Biochemist: The starting design is a 67-residue helical minibinder: SEERVRRKLKVVLEQFKTNPSVRALFTDEEWREDVRMMEEALKGGAEEQLKVLKEILKRLFEKMMAQ

Its target is the bacterial molybdopterin synthase subunit MoaD: MTAMVHIHLVHRQHTDGNKTVEVNGDTVGRALADLIRQYPAMEKELFDKKGGLHGHIEIYLNAESAFPGELEKPVAPGDDIQIITFLAGG

Predicted structure:
Amino acid sequence: MTAMVHIHLVHRQHTDGNKTVEVNGDTVGRALADLIRQYPAMEKELFDKKGGLHGHIEIYLNAESAFPGELEKPVAPGDDIQIITFLAGG
Amino acid sequence: SEERVRRKLKVVLEQFKTNPSVRALFTDEEWREDVRMMEEALKGGAEEQLKVLKEILKRLFEKMMAQ
Repeated sequence: MTAMVHIHLVHRQHTDGNKTVEVNGDTVGRALADLIRQYPAMEKELFDKKGGLHGHIEIYLNAESAFPGELEKPVAPGDDIQIITFLAGG
Repeated sequence: SEERVRRKLKVVLEQFKTNPSVRALFTDEEWREDVRMMEEALKGGAEEQLKVLKEILKRLFEKMMAQ
């Protein structure tokens, strides 16, 4: 009944070192909200002050970029969500 | 929206140009071709920009998973 969020190395300090986290949610947005419920520090890592995903956060759902409309993409049991960050010099 | 696609493509292009972790994922030839495609797409419309962006994001994912 759950999806798996795969946590990129740079974020793992905020998930107690866990590489993966099981989440509930039928959209990417709800799945990420459940991740944040379990690991609140992830909220600022993923979302800016306006509630949008940071521009350097890439979400992949089952190996495909979820861009655009990431948060509304449907999620089924057994799906894999990869959170990947690319930060330019700063 | 078309603005969001263009903005995202610019962010990804900047990552290719300035982020050593991204640069290291690609050979010189691969990197030059991907940068060229993105720069050309920025001269065009949103439909081409989104097409190129999805291709680049897929390659980025593949490179990351091969690490």

How does the binder sit?

Structural biologist: All structures and binding effects here are computed predictions, not measurements. Helices 1 and 4 make most of the contacts. Binder R4, K8, L50 and L53 surround target F67, while binder Q15, V22, L60 and M64 gather around target F86. Binder F61 rests against target Y60, A63, Q82 and I84. Salt bridges join binder R4, K8 and K58 to target E70, E58 and E64, respectively.

Biochemist: What does the first round, F16L in helix 1, do?

Structural biologist: Predicted affinity is about level, so the start remains the incumbent, the best design so far. Neither side chain steadily touches MoaD, though binder L50 picks up target P68.

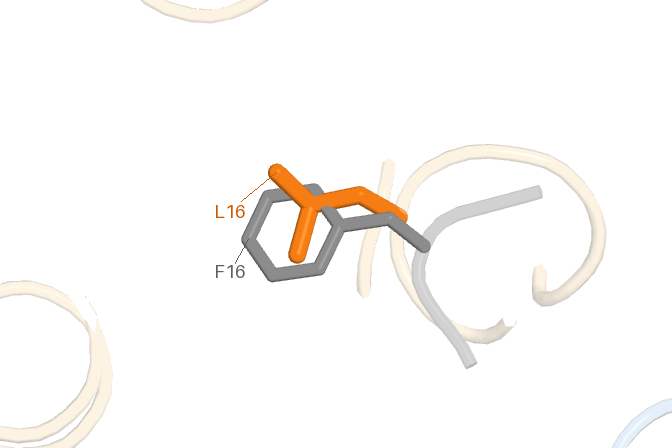
Binder F16L, old side chain gray and new orange; target residues, otherwise blue, are too distant to appear. The close-ups each come from a single predicted structure, whose polar contacts are dashed; only those that persist from model to model count as bonds in the text.

Biochemist: And K54Q with L60V, in helix 4?

Structural biologist: A predicted loss. Binder K54 hydrogen-bonds to the backbone of target S65 and F67, whereas glutamine reaches only F67. The smaller valine still meets target F86. Either substitution could be responsible.

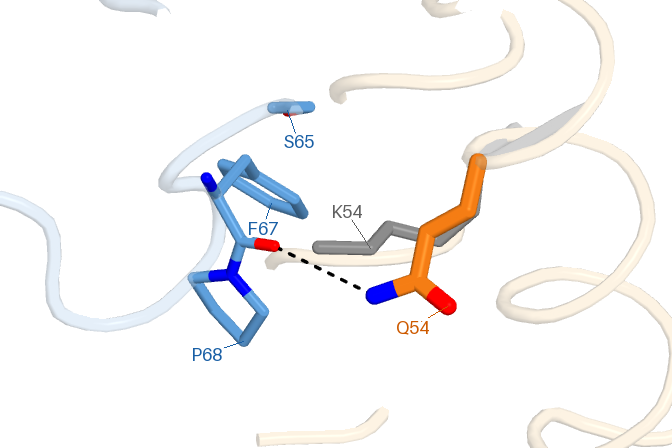
Binder K54Q beside target S65, F67 and P68.

Biochemist: What about V12I in helix 1?

Structural biologist: The calculation shows no real preference, and the incumbent stays. Valine has no steady target contact, and isoleucine's extra carbon brings just a brush with target E58.

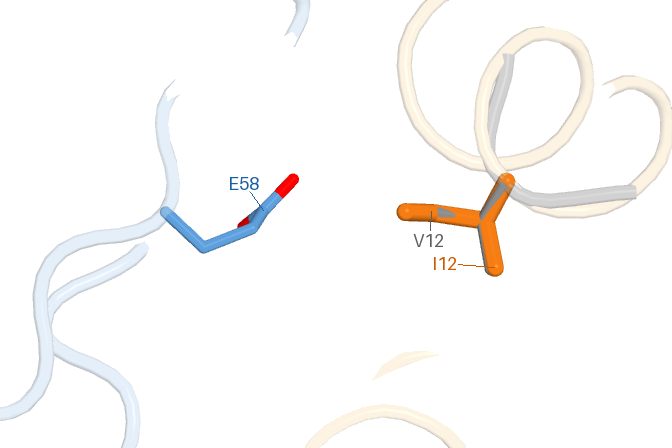
Binder V12I near target E58.

Biochemist: How does Q15N, in the same helix, fare?

Structural biologist: Predicted affinity rises, making this the incumbent. Glutamine lies against target F86; the shorter asparagine instead meets target L87 and hydrogen-bonds to the backbone of A88. Its amide may be better placed for MoaD's tail. Meanwhile, binder L50 slips off target F67.

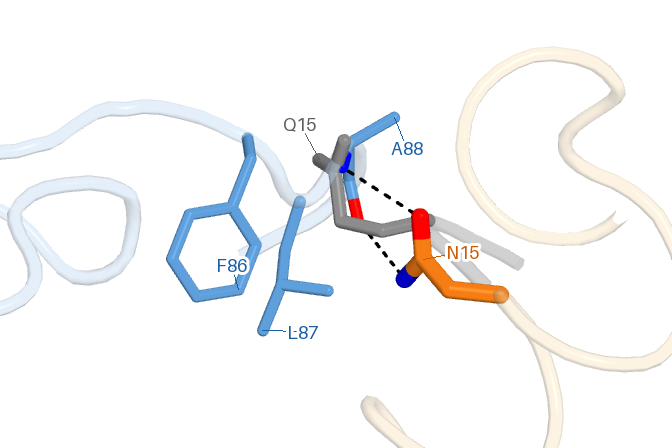
Binder Q15N with target F86, L87 and A88.

Biochemist: What happens with L60Y in helix 4?

Structural biologist: It underperforms in silico and is dropped. Tyrosine keeps target F86, adds I84 and bonds to the T85 backbone. However, binder N15 loses target L87 and A88, and binder M64 loses target F86. The bulky ring may unsettle its neighbours along the tail.

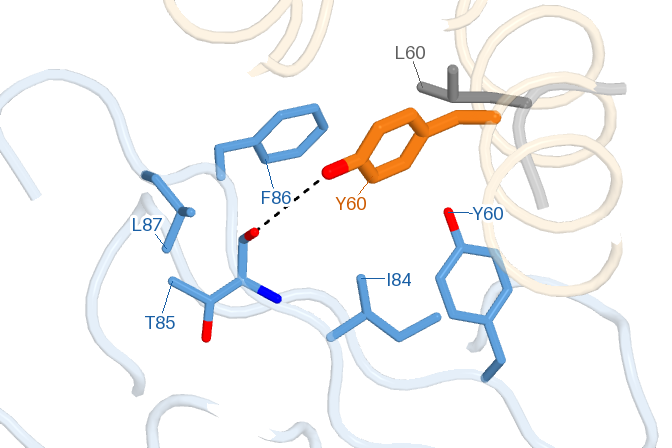
Binder L60Y among target I84, T85 and F86.

Biochemist: And R4K in helix 1 with K58M in helix 4?

Structural biologist: Predicted affinity falls sharply, so neither is kept. The salt bridges to target E70 and E64 both vanish: binder K4 merely grazes target F67, and methionine touches E64 without a charge to offer. Lost charge pairing is a plausible cause, although binder N15 also loses its tail contacts.

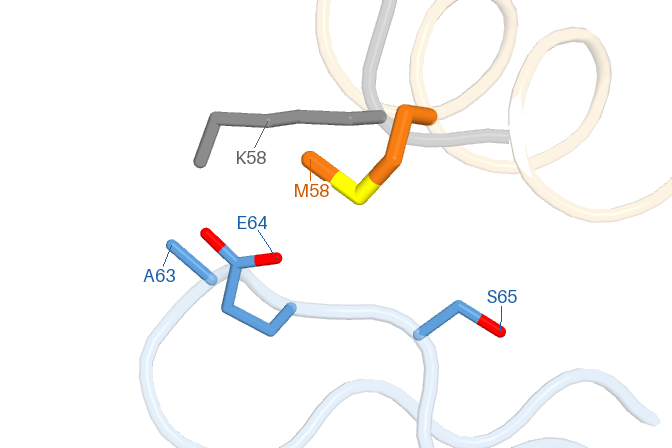
Binder K58M beside target A63, E64 and S65.

Biochemist: Suppose R4K comes with L50V, L60D and F61Y in helix 4?

Structural biologist: That set is strongly disfavored by the calculation and discarded. Binder D60 gives up target F86 and puts a negative charge near target E58, which loses its bridge to binder K8. Binder K4 has no steady contact. Binder Y61 keeps phenylalanine's partners and V50 meets target F67 and P68, so I suspect the disrupted charge interactions more.

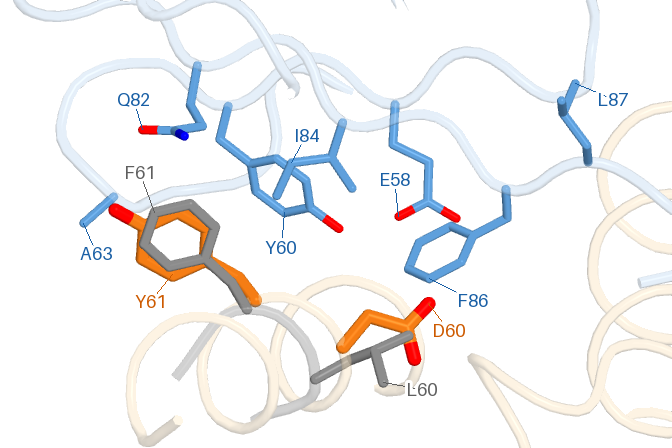
Binder F61Y and L60D with target E58, Y60, I84 and F86.

Biochemist: What does V5I do in helix 1?

Structural biologist: Predicted binding is essentially unchanged, and valine stays. Both side chains only skim target F67.

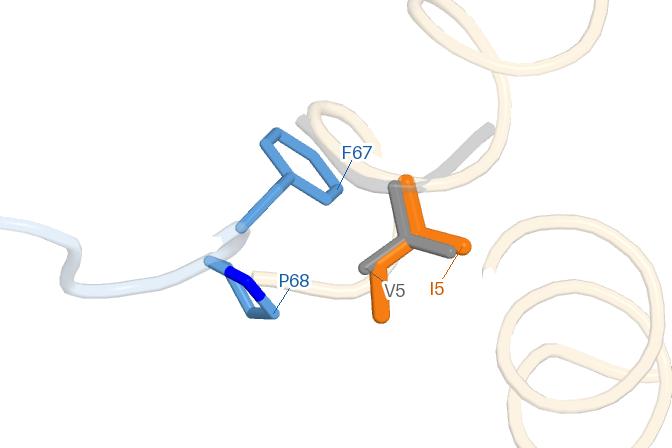
Binder V5I near target F67 and P68.

Biochemist: And V11F with V12I, further along that helix?

Structural biologist: A predicted gain, and the pair joins N15 in the incumbent. The valines hardly reach the tail, but binder F11 lies against target H56 and F86, and binder I12 also meets F86. Binder N19 bonds to the backbone of target L87, while binder N15 loses its hydrogen bond. Fuller burial of F86 may explain the gain. V12I alone is neutral in the starting design, but this round cannot separate the two.

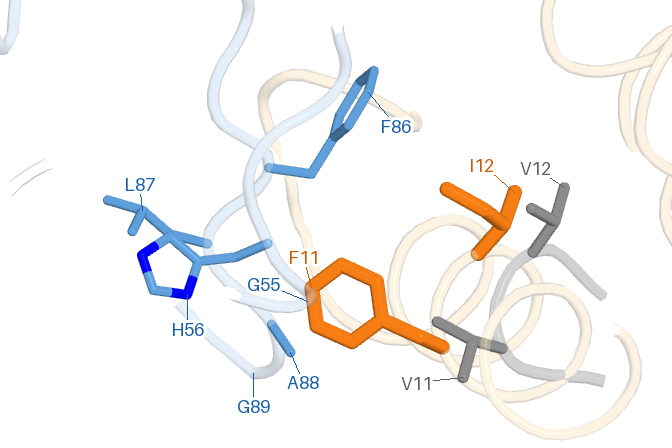
Binder V11F and V12I with target H56, F86 and L87.

Biochemist: How about K54D in helix 4?

Structural biologist: Predicted affinity falls, so lysine stays. Aspartate loses the bonds to the backbone of target S65 and F67 and finds no replacement. Those carbonyls probably want a long hydrogen-bond donor, which would also fit the round containing K54Q.

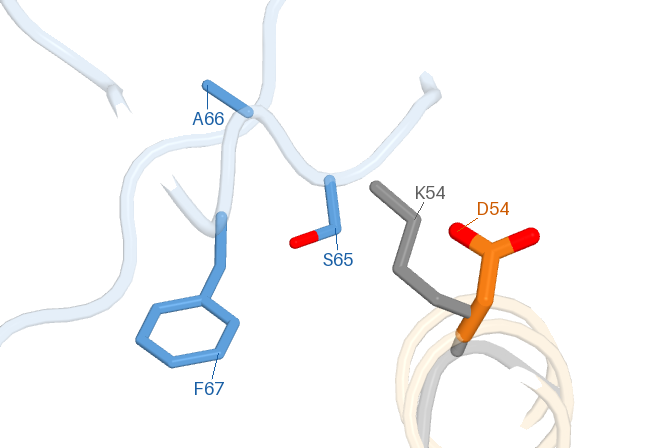
Binder K54D beside target S65, A66 and F67.

Biochemist: What comes of K8I and N15E in helix 1, plus L57Q and F61R in helix 4?

Structural biologist: A large predicted loss, and the incumbent stands. The variant cannot be placed reliably, so its contacts are unknown. In the incumbent, binder K8 pairs with target E58 and bonds to the G55 and I57 backbone, binder N15 touches target A88, and binder L57 and F61 cover target Y60. Removing that lysine while making hydrophobic positions polar probably dismantles too much.

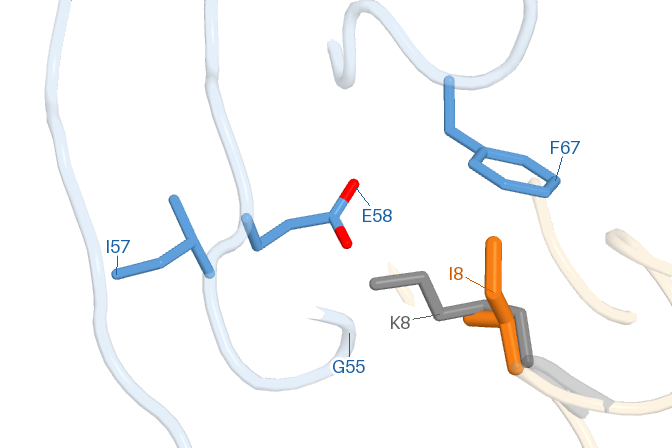
Binder K8I, laid onto the earlier design's pose, with target G55, I57, E58 and F67.

Biochemist: And F11M with N19K, in helix 1 and the following loop?

Structural biologist: The pair is disfavored by the calculation and set aside. Methionine meets target G55 instead of H56 and F86, and lysine loses asparagine's bond to the backbone of target L87. Either change could loosen the hold on the tail.

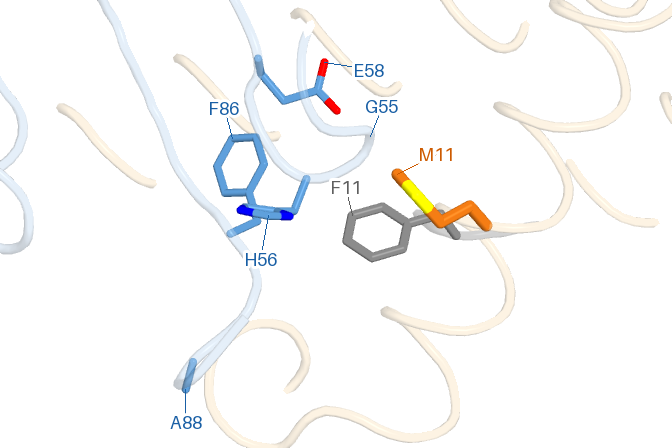
Binder F11M with target G55, H56 and F86.

Biochemist: What about E47K in helix 4?

Structural biologist: It roughly ties in silico, leaving the incumbent in place. Neither residue has a lasting target contact, which may be why reversing the charge matters little.

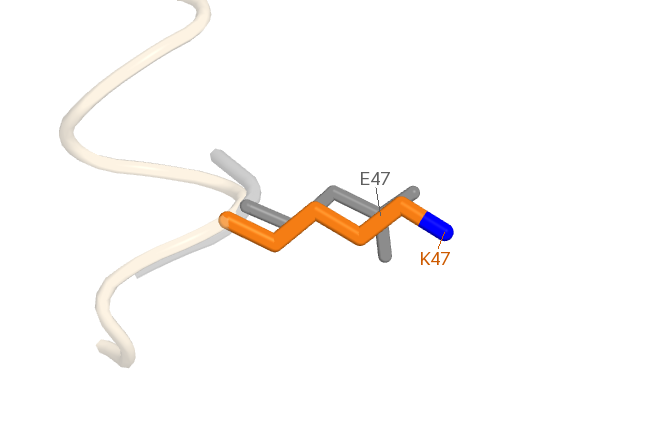
Binder E47K, with no target residue near enough to draw.

Biochemist: How do R4Q, I12L, L57Q and F61W fare, across helices 1 and 4?

Structural biologist: Predicted affinity falls steeply, and none carries forward. Binder Q4 loses the bridge to target E70, and binder L12 scarcely reaches target F86. Binder Q57 keeps its backbone bond to target Y60 and adds a bond to S65, but no longer nestles against E58 and Y60. Tryptophan retains phenylalanine's partners. The cost may be spread over several sites.

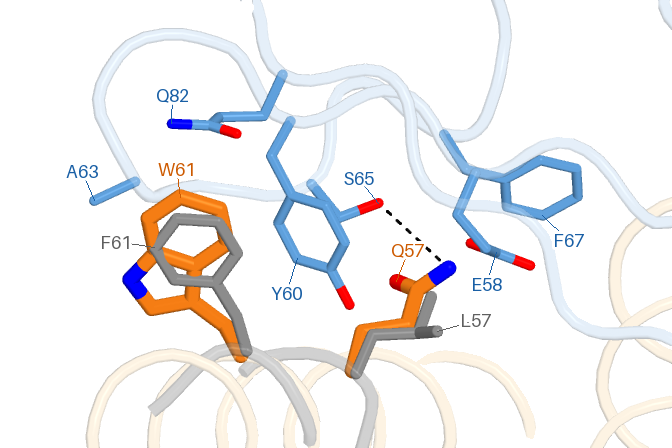
Binder L57Q and F61W with target Y60, A63, S65 and Q82.

Biochemist: And L53M with F61L, in helix 4?

Structural biologist: They underperform in silico, so the incumbent holds. Methionine still meets target F67, and leucine keeps target Y60, A63 and Q82 while adding I84. These contacts don't explain the loss, though elsewhere binder K8 loses target G55 and binder M64 loses target F86.

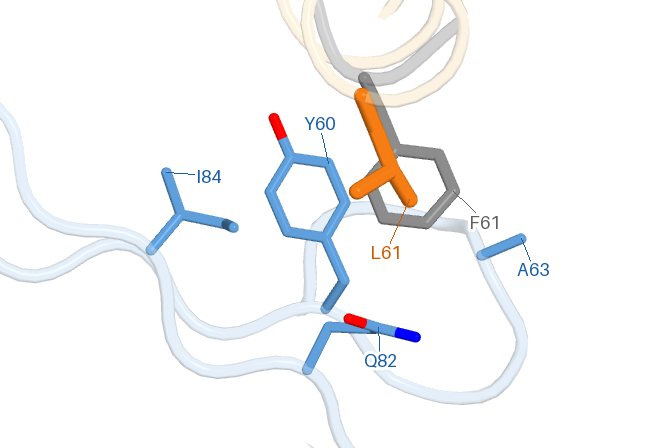
Binder F61L among target Y60, A63, Q82 and I84.

Biochemist: What about L9A, F11N and N15I in helix 1, with M38L in helix 3?

Structural biologist: This set is favored by the calculation and becomes the incumbent. Binder N15 touches only target A88, whereas isoleucine spans F86, L87 and A88. Binder N11 gives up the ring's contacts with target H56 and F86, and binder positions 9 and 38 have no steady target contact before or after. Binder V22 regains target F86, while binder L53 leaves target F67. Hydrophobic cover from I15 may compensate for the missing ring, but no substitution is isolated.

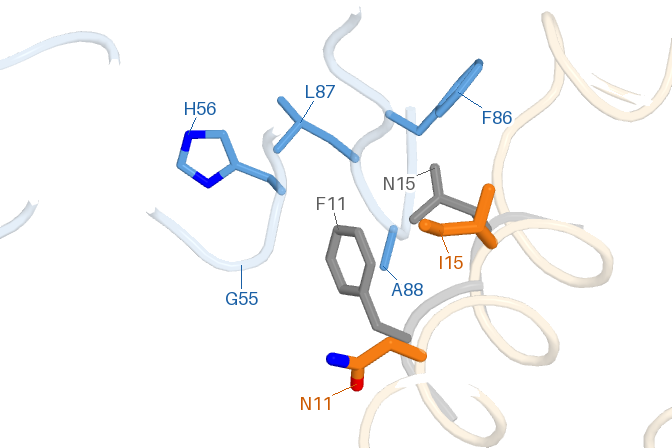
Binder N15I and F11N with target H56, F86, L87 and A88.

Biochemist: Which design comes out best overall?

Structural biologist: That one, a large predicted gain over the start, with a confidently modelled interface. It carries L9A, V11N, V12I, Q15I and M38L: SEERVRRKAKNILEIFKTNPSVRALFTDEEWREDVRMLEEALKGGAEEQLKVLKEILKRLFEKMMAQ

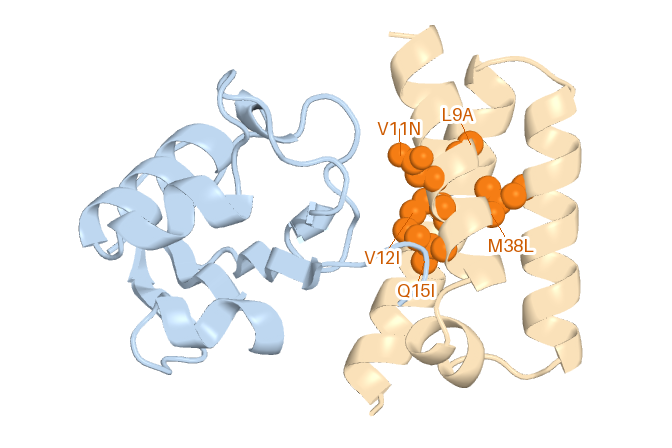
The final complex, target pale blue and binder pale orange, with side chains that differ from the start as orange spheres.

Biochemist: So what does MoaD want from a binder?

Structural biologist: The predictions favor hydrophobic cover for its aromatic residues. Binder V5 and L50 meet target F67, binder L57 and F61 cover target Y60, and binder I15, V22, L60 and M64 surround target F86. Binder T18 and N19 add hydrogen bonds to the tail's backbone. Both asparagine and isoleucine at binder position 15 feature in predicted gains, and position 11 need not be aromatic.

They also favor long, positive side chains around that core: binder R4, K8 and K58 for target E70, E58 and E64, and binder K54 for the backbone of target S65 and F67. The clearest things to avoid are aspartate at binder position 54 and tyrosine at 60, each disfavored alone. Replacing binder R4, K8, N19, L57, K58 or F61 also accompanies predicted losses, although that evidence comes only from combined substitutions.